# Mutating an antibody Fv against a bacterial CheW-like domain-containing protein

Target, a bacterial CheW-like domain-containing protein: MAQQYMPQQKTRTALVLFLKGVATPLLLYFDNPQAVYLEMKQLMKNPSPVLVEKEANGPVKKIAFVSTQISGVVLQDEVYV

Starting Fv, numbered sequentially along each heavy (HC) and light (LC) chain: VH: QVQLVQSGAEVKKPGSSVKVSCKASGGIYTDLNISWVRQAPGQGLEWMGWILSGLDKTNYAQKFQGRVIITADESSNTAYMELNSLKSEDTAVYYCAKDVFIRRSPYDPSLAYALYIWGQGTMVTVSS VL: DIVLTQTPLSLPVSLGDQASISCRSSQSISISNPFNGLHWYLQKPGQSPKLLIYKASNRASGVPDRFSGSGSGTDFTLKISRVEAEDLGVYFCSQYDFFKGMTFGAGTKLELK

Predicted starting complex, target first:
Amino acid sequence: MAQQYMPQQKTRTALVLFLKGVATPLLLYFDNPQAVYLEMKQLMKNPSPVLVEKEANGPVKKIAFVSTQISGVVLQDEVYV
Amino acid sequence: QVQLVQSGAEVKKPGSSVKVSCKASGGIYTDLNISWVRQAPGQGLEWMGWILSGLDKTNYAQKFQGRVIITADESSNTAYMELNSLKSEDTAVYYCAKDVFIRRSPYDPSLAYALYIWGQGTMVTVSS
Amino acid sequence: DIVLTQTPLSLPVSLGDQASISCRSSQSISISNPFNGLHWYLQKPGQSPKLLIYKASNRASGVPDRFSGSGSGTDFTLKISRVEAEDLGVYFCSQYDFFKGMTFGAGTKLELK
């Protein structure tokens, strides 16, 4: 019997969040990662701390952090092999 | 069917510079996180550096620090590698490769970072 | 910088032989997190390199099960249970650190006796 289905592998975009004082960045997944990426960059420009709370789709489902603790944010393509 | 298509072969004189382009096409990838790797004739692979294009953040191998400039233009889906002060030992094939996270499925915890998609290579010959 | 030492540099074989290639790292390489790892690439004559094994032991898409990878810490091994003609080429181990970049071993040329 031949297998009839091989899932079409899609790319998925991870948001890699770097926080000050945390050695390992967080891997986060969102429905609209581009929008979250732009929001984080805007928050990095503002010296005033605000509490950021996000619901995410991956193993990390909720996160809260202070905006001034962001040291970097990267969009990174993910491939299923 | 994502492809990385590189600019054509170049012949350069010592002391000059070369800028190789790497255009991403044919896919739905959202970033230009690109590594550059070279291979001198009959030799092994040397990682030169990478760019995380969304942050315009680069990291260069120590050997190339000060001579290499890696850039990306997200509007054209093209990355570039410029190597300055060329010497005969810079004669090599120069590859771009797309850095990706890899796993078997969204639920597989075994995530890795790898050079999965490679350009065809660009021969740069430096001769006096 | 991490130095990867591959042995042997040349591995002459007959088709059907088992082959084993070693990669030794100057520093311990973690394979338990997404930001570090040890990979194997195959470069066939006239081609760009291709990812073969990721994170020490995981076969990339389309890689036959005659290829297996193992190891941890500083010692890593790639084995081919029965060499086929399409397996000939140069094998590179590579380490990555998401923050610091990558290095390659010098390569092992798998070639016919």
């Amino acid at each position: 019997m031949a297998q009839q289905y091989m899932p079409q592998q899609k790319t998925r975009t991870a948001l890699v969040l770097f926080l000050k004082g945390v050695a390992t960045p967080l891997l986060l997944y969102f429905d609209n990662p581009q929008a979250v990426y732009l929001e984080m960059k805007q928050l990095m420009k503002n010296p005033s701390p605000v509490l950021v709370e996000k619901e995410a789709n991956g193993p990390v489902k909720k996160i809260a952090f202070v905006s001034t603790q962001i040291s970097g944010v990267v969009l990174q393509d993910e491939v299923y092999v | 069917q994502v492809q990385l298509v590189q600019s054509g072969a170049e012949v350069k004189k010592p002391g000059s510079s070369v800028k190789v382009s790497c255009k991403a096409s044919g896919g739905i990838y959202t970033d230009l996180n690109i590594s550059w790797v070279r291979q001198a004739p009959g030799q092994g692979l040397e990682w030169m550096g990478w760019i995380l294009s969304g942050l315009d953040k680069t990291n260069y191998a120590q050997k190339f620090q000060g001579r290499v400039i890696i850039t990306a233009d997200e509007s054209s889906n093209t990355a570039y590698m410029e190597l300055n002060s060329l010497k005969s030992e810079d004669t090599a094939v120069y590859y771009c490769a797309k850095d990706v996270f890899i796993r078997r499925s969204p639920y597989d915890p075994s995530l890795a970072y790898a050079l999965y998609i490679w350009g065809q290579g660009t021969m740069v010959t430096v001769s006096s | 910088d991490i130095v990867l030492t591959q042995t042997p540099l040349s591995l002459p074989v007959s088709l059907g032989d088992q082959a084993s290639i070693s990669c030794r790292s100057s520093q311990s390489i973690s394979i338990s997190n997404p930001f570090n790892g040890l990979h194997w690439y195959l470069q066939k004559p006239g081609q760009s390199p291709k990812l073969l094994i990721y994170k020490a032991s995981n076969r990339a898409s389309g890689v036959p099960d005659r290829f297996s990878g193992s190891g941890s810490g500083t010692d890593f091994t790639l084995k081919i249970s029965r060499v086929e003609a399409e397996d000939l080429g140069v094998y590179f181990c590579s380490q990555y650190d998401f923050f610091k970049g990558m290095t390659f071993g010098a390569g092992t040329k798998l070639e016919l006796k």

Nothing was measured in a laboratory: all structures were predicted, and each effect was judged from the modelled interface.

1. The first variant was HC Phe101His/Leu111Tyr with LC Phe35Leu. Phe101 had packed against target Ala14, Val16, Leu27, Gln76 and Glu78, Leu111 against target Glu78, and Phe35 against target Thr24, Pro25 and Leu27. The predicted verdict was strongly destabilizing for binding. His101 hydrogen-bonded to target Glu78 but lost Ala14 and Val16, Tyr111 shifted to Leu27, and Leu35 kept only Pro25. Reduced hydrophobic packing probably contributed.

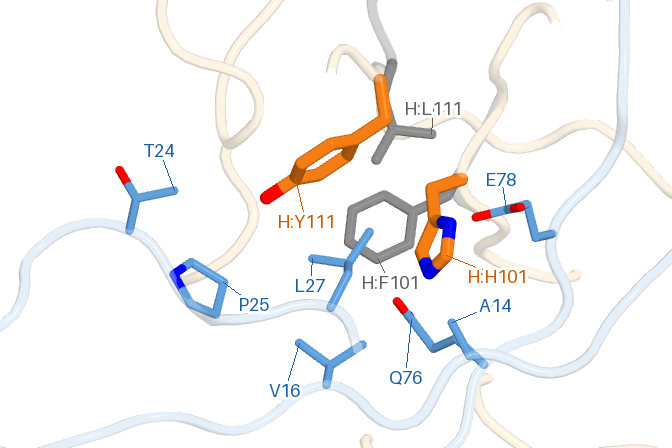
HC Phe101His/Leu111Tyr near target Ala14, Val16, Leu27 and Glu78, with old side chains gray, new ones orange and target residues blue. Dashes in these pictures mark polar contacts in a single prediction; only those that persist from model to model count as bonds in the text.

2. HC Asp31His was combined with LC Tyr54Ile/Phe98Val. Asp31 had hydrogen-bonded to target Asp77 despite their like charges, while Tyr54 and Phe98 had rested on target Val81 and Phe18, respectively. The model estimated that binding was greatly diminished. No reliable pose emerged, leaving the cause unresolved.

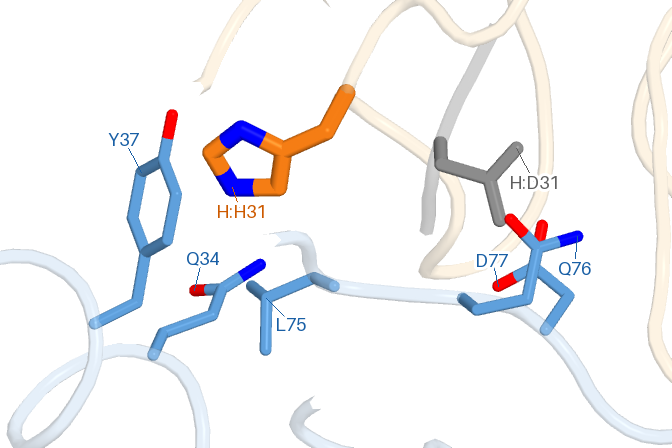
HC Asp31His with target Tyr37, Leu75, Gln76 and Asp77.

3. Next came HC Ile102Asn/Arg104Ile with LC Phe35Tyr. Ile102 had packed against target Val81, Arg104 had grazed target Tyr80 and Val81, and Phe35 had covered the patch around target Pro25. Against the best design so far, this variant likely lost heavily on binding. Its placement was uncertain, though making two nonpolar contact residues more polar may have been costly.

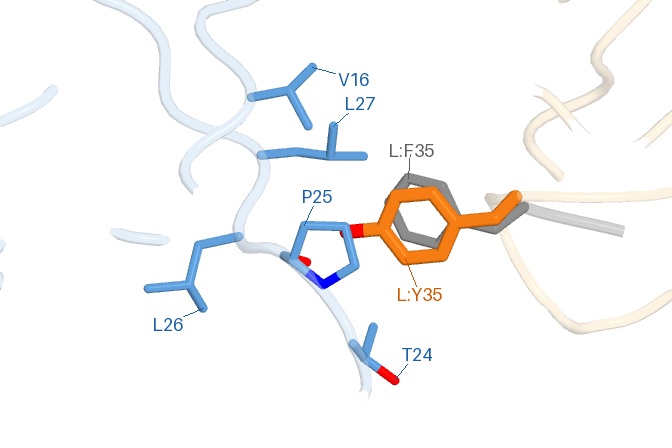
LC Phe35Tyr, overlaid on the earlier design's pose, near target Thr24, Pro25 and Leu27.

4. LC Phe35Tyr was also tried with HC Leu55Phe/Ser105Glu. Leu55 had lain against target Val73 and Val74, and Ser105 had brushed target Tyr80. These mutations were expected to lower affinity sharply. Again the model could not place the antibody with confidence, and the shared tyrosine could not be singled out as the cause.

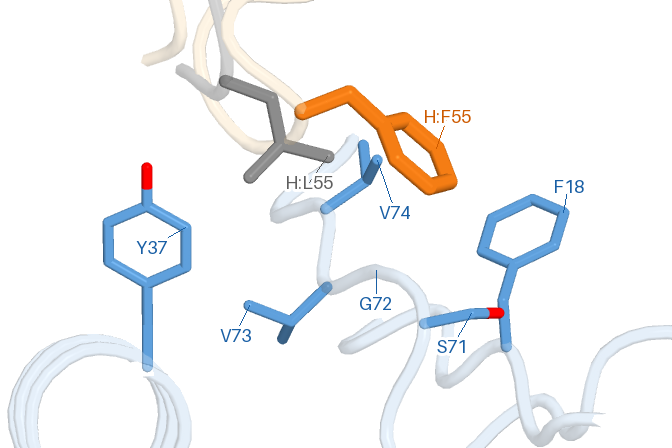
HC Leu55Phe near target Phe18, Val73 and Val74.

5. HC Ile28Leu altered a CDR-H1 residue that had packed against target Thr11. The mutation was predicted to destabilize binding. Leu28 only skimmed target Thr11, Thr13 and Asp77. The two side chains are isomers, so isoleucine's branching close to the backbone presumably gave the better fit.

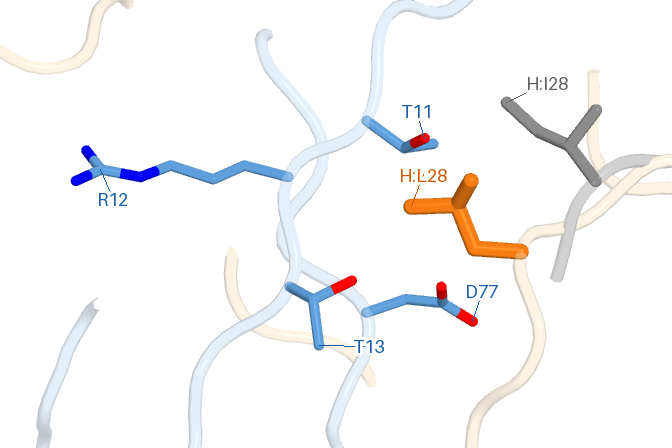
HC Ile28Leu beside target Thr11, Thr13 and Asp77.

6. LC Phe35Trp enlarged the CDR-L1 ring that had contacted target Thr24, Pro25 and Leu27. The model estimated that it boosted binding, and it was carried forward. Trp35 packed against target Thr24 and Pro25 with no new partners, so the contacts alone did not explain the gain. The broader indole may have covered the proline more effectively.

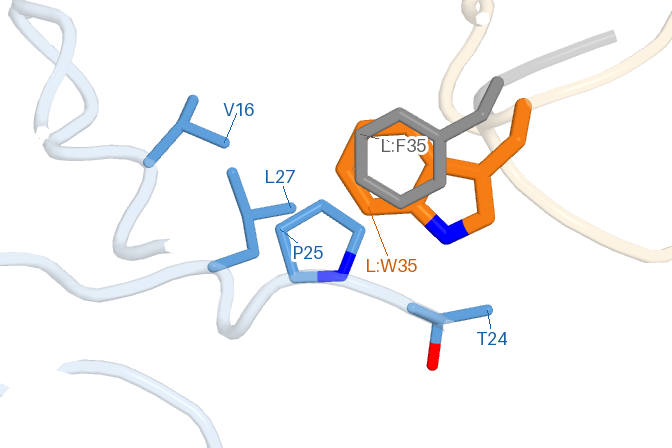
LC Phe35Trp with target Val16, Thr24, Pro25 and Leu27.

7. LC Phe99Tyr added a hydroxyl to a CDR-L3 ring resting on target Pro25. Compared with the Trp35 design, it likely lost on binding. Tyr99 kept that contact but gained no hydrogen bond to the target, so the hydroxyl may have shed water without compensation.

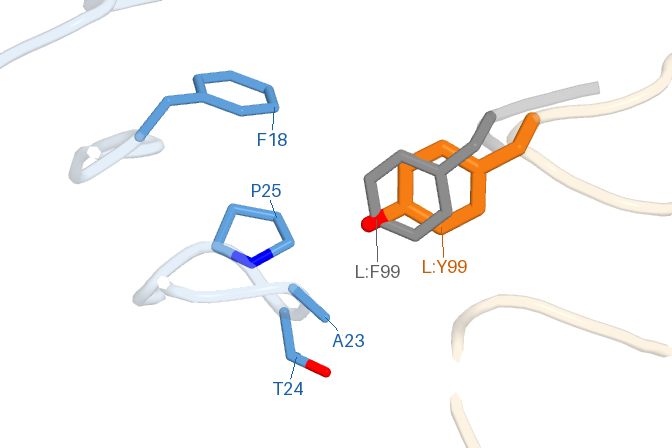
LC Phe99Tyr near target Phe18 and Pro25.

8. This variant joined HC Leu55Thr/Tyr113Ser to LC Ala60Leu. Leu55 had by now covered target Phe18, Gly72, Val73 and Val74, Tyr113 had leaned on target Gln76, and Ala60 had scarcely reached target Val81. Affinity was expected to fall. Leu60 packed against Val81, but Thr55 and Ser113 made only glancing contacts. Shortening those two side chains probably cost more than the leucine supplied.

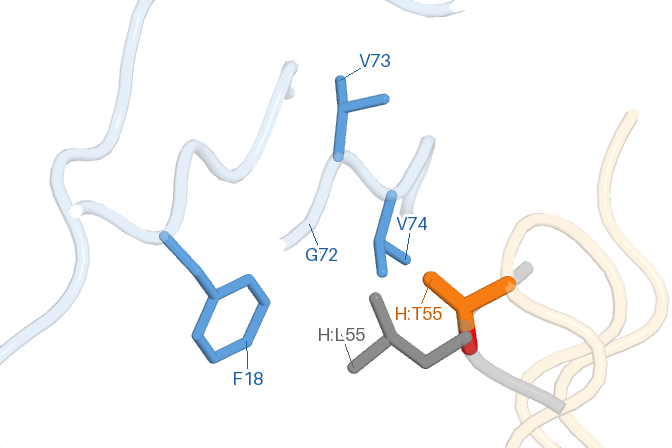
HC Leu55Thr with target Phe18, Gly72, Val73 and Val74.

9. HC Pro106Tyr replaced a CDR-H3 proline that had packed against target Tyr80. The computed verdict was strongly destabilizing. Tyr106 retained Tyr80 and reached target Arg12, but HC Phe101 lost target Val16. Proline restricts backbone rotation and may have held the loop in a shape that mattered more than an extra contact.

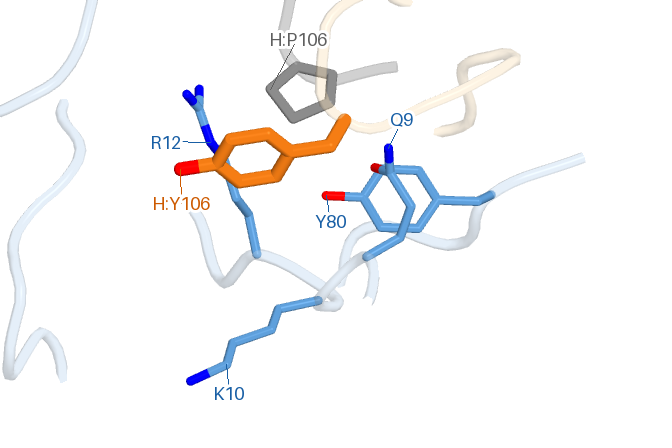
HC Pro106Tyr near target Arg12 and Tyr80.

10. HC Phe101Gly removed the CDR-H3 ring seated among target Ala14, Val16, Leu27, Gln76 and Glu78. The model estimated that binding dropped greatly. Gly101 preserved the backbone hydrogen bonds to target Asp77 and Val79, but all of the residue's packing vanished. Backbone pairing apparently could not make up for the empty pocket.

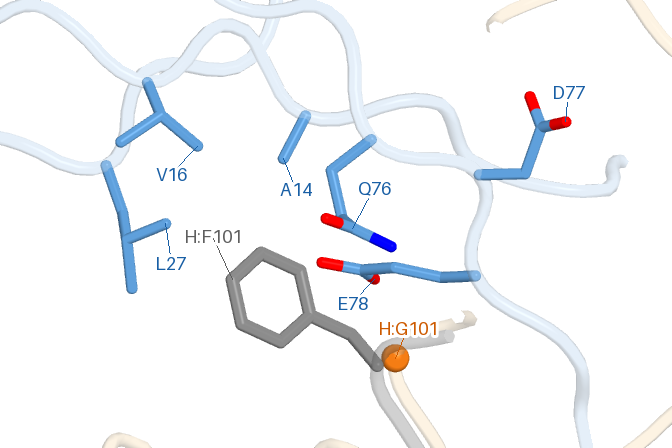
HC Phe101Gly among target Ala14, Val16, Leu27, Gln76 and Glu78.

11. HC Asn33Leu/Leu111Val was combined with LC Met102Ile. Asn33 had hydrogen-bonded to target Gln76, Leu111 had packed against target Glu78, and Met102 had made no consistent target contact. Against the best design so far, the variant likely won on binding, and all three mutations were kept. Leu33 packed against Gln76, Val111 lightly touched target Leu27 and Glu78, and Ile102 stayed clear of the target. HC Leu52 and LC Pro34 gained contacts with target Val74 and Leu27, respectively. Closer nonpolar packing may have helped, but no one mutation could be credited.

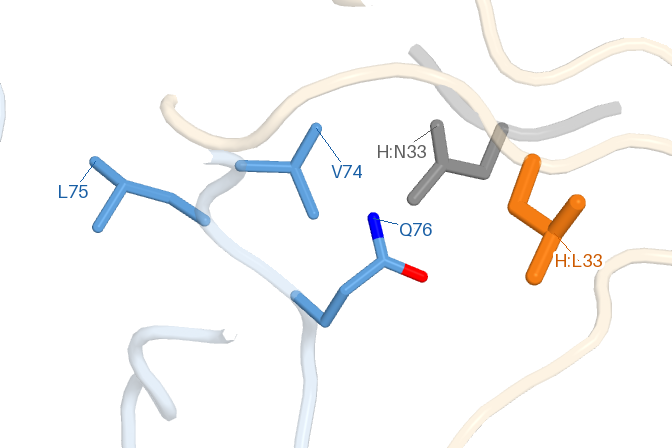
HC Asn33Leu beside target Val74, Leu75 and Gln76.

12. The next variant was HC Asp31Glu/Leu52Gly/Pro106Val. Asp31 had by this stage hydrogen-bonded to target Tyr37, Leu75 and Gln76, while Leu52 and Pro106 had packed against target Val74 and Tyr80, respectively. Affinity was expected to fall steeply. No dependable pose was found. Lengthening the acid, deleting the leucine side chain or losing the proline could each have contributed.

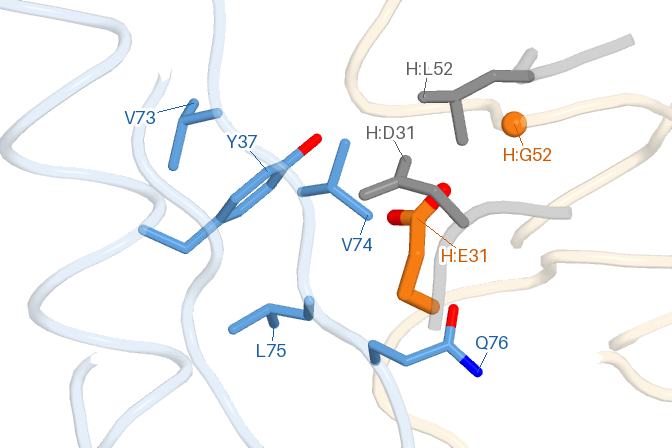
HC Asp31Glu/Leu52Gly near target Tyr37, Val74, Leu75 and Gln76.

13. HC Phe101His was tested alone, at the pocket where phenylalanine had touched target Ala14, Val16, Leu27, Gln76 and Glu78. It was predicted to be strongly destabilizing. His101 kept its backbone bonds but packed only against target Leu27 and Glu78. Together with the glycine result, this suggested that the pocket required a large nonpolar side chain, which the smaller, polar imidazole could not mimic.

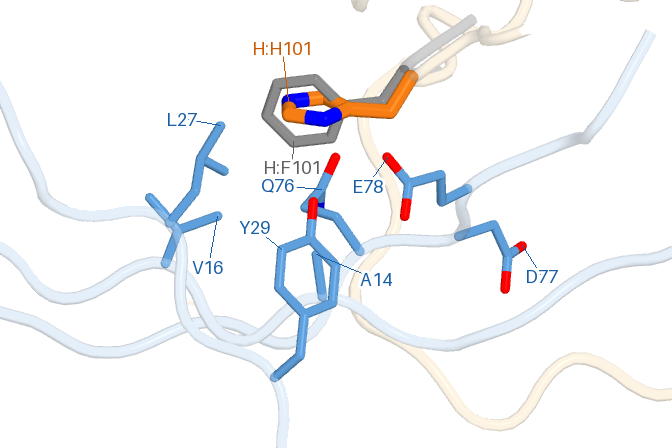
HC Phe101His among target Ala14, Val16, Leu27 and Glu78.

14. HC Gly54His added a side chain where CDR-H2 had passed lightly over target Val74. The model estimated that binding was much diminished. His54 packed against target Tyr37, so the contacts offered no clear explanation. The loop may have depended on glycine's small size or backbone freedom.

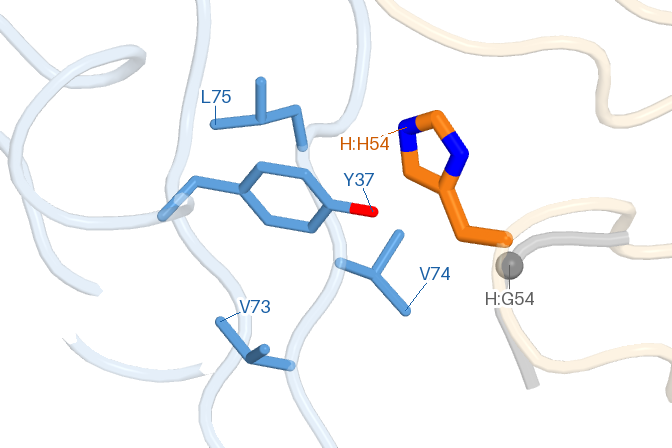
HC Gly54His near target Tyr37 and Val74.

15. HC Thr30Ser/Ser53Ala/Tyr113Ala trimmed three side chains. Thr30 had packed along target Leu75 to Asp77 and hydrogen-bonded to Asp77, Ser53 had made no lasting target contact, and Tyr113 had hydrogen-bonded to target Gln76. Against the best design so far, the variant likely lost by a wide margin. Ser30 kept its bond but packed only against Gln76, which both Ala113 and HC Leu33 no longer held. Thinner packing along this strand was a plausible cause.

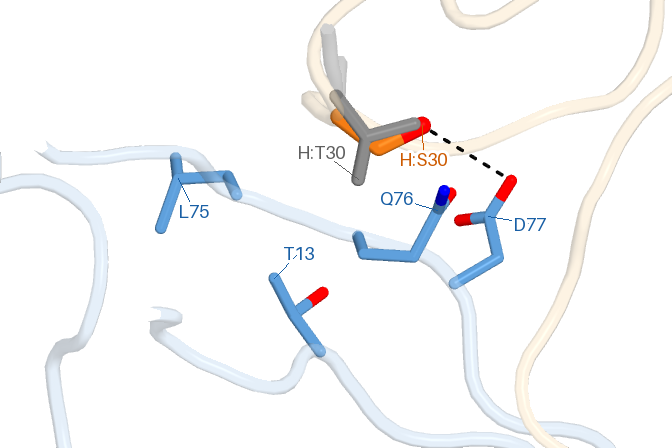
HC Thr30Ser with target Leu75, Gln76 and Asp77.

16. HC Lys98Arg/Val100Ile/Ile102Phe enlarged three CDR-H3 residues. Lys98 had formed a salt bridge with target Asp77, Val100 had packed against target Asp77 and Val79, and Ile102 against target Val81. A large drop in affinity was expected. Arg98 kept the bridge, but Ile100 and Phe102 packed only against Val79, and HC Arg103 lost its packing on target Tyr80 and its backbone bond to Val81. The added bulk may have pried the loop from the end of the strand.

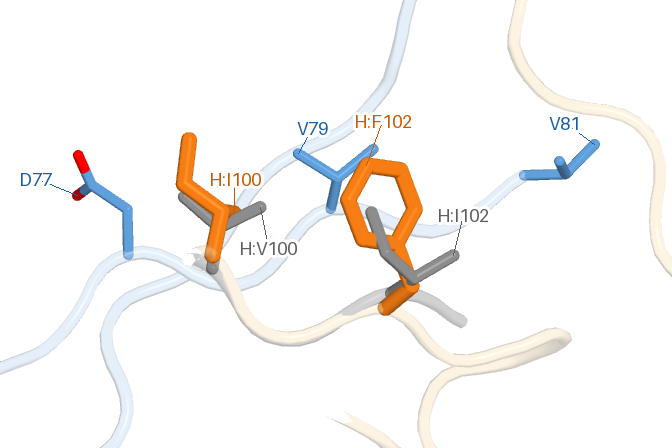
HC Val100Ile/Ile102Phe along target Asp77, Val79 and Val81.

17. HC Arg104Lys exchanged basic residues at a position that had only brushed target Tyr80 and Val81. The predicted verdict was neutral, and arginine was retained. Lys104 made the same faint contacts, suggesting that this peripheral site had no particular need for the guanidinium group.

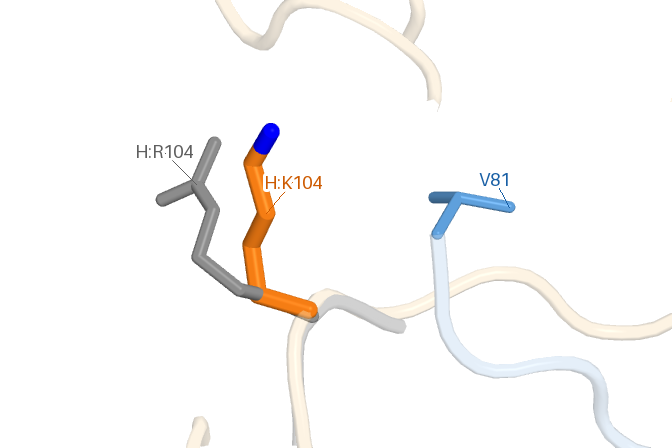
HC Arg104Lys near target Val81.

18. HC Ser105Val changed a residue in marginal contact with target Tyr80. The model estimated that it diminished binding. Val105 touched Tyr80 just as lightly, so the contacts did not account for the loss. A branched, nonpolar residue may have suited this part of the loop less well.

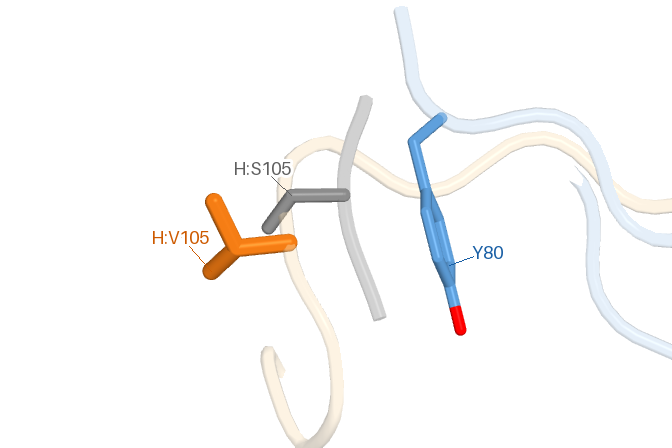
HC Ser105Val beside target Tyr80.

The best design overall was variant 11, carrying HC Asn33Leu/Leu111Val and LC Phe35Trp/Met102Ile. Its interface was modelled with confidence, and it was predicted to bind far better than the starting Fv.

Final sequence: VH: QVQLVQSGAEVKKPGSSVKVSCKASGGIYTDLLISWVRQAPGQGLEWMGWILSGLDKTNYAQKFQGRVIITADESSNTAYMELNSLKSEDTAVYYCAKDVFIRRSPYDPSVAYALYIWGQGTMVTVSS VL: DIVLTQTPLSLPVSLGDQASISCRSSQSISISNPWNGLHWYLQKPGQSPKLLIYKASNRASGVPDRFSGSGSGTDFTLKISRVEAEDLGVYFCSQYDFFKGITFGAGTKLELK

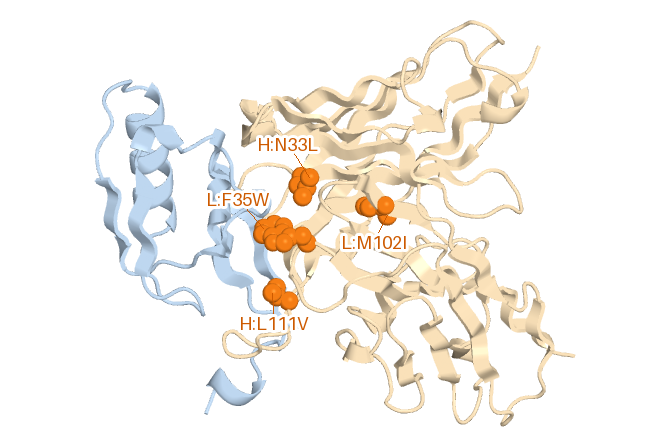
The final complex, with the target pale blue, the binder pale orange and side chains that differ from the start as orange spheres.

The predictions favored a binder that followed the target strand from Val74 to Val81. HC Phe101 and Arg103 paired with its backbone, and the clearest side-chain requirement was the large nonpolar ring of Phe101 against target Ala14, Val16 and Leu27. In the final model, HC Lys98 and Arg103 supplied positive charges for target Asp77 and Glu78, while HC Thr30, Asp31 and Tyr113 hydrogen-bonded along the strand. Around this core, the predictions favored tryptophan at LC 35 and phenylalanine at LC 99 over target Pro25, and isoleucine at HC 28. The favored design also placed leucines at HC 33, 52 and 55 against target Gln76, Val74 and Phe18, although their contributions were not isolated.

The predictions argued against shrinking HC Phe101 or making it polar, replacing HC Gly54 or Pro106 with bulky rings, putting valine at HC 105, and enlarging HC 98, 100 and 102 together. They favored preserving loop shape and close nonpolar packing over simply reaching more target residues.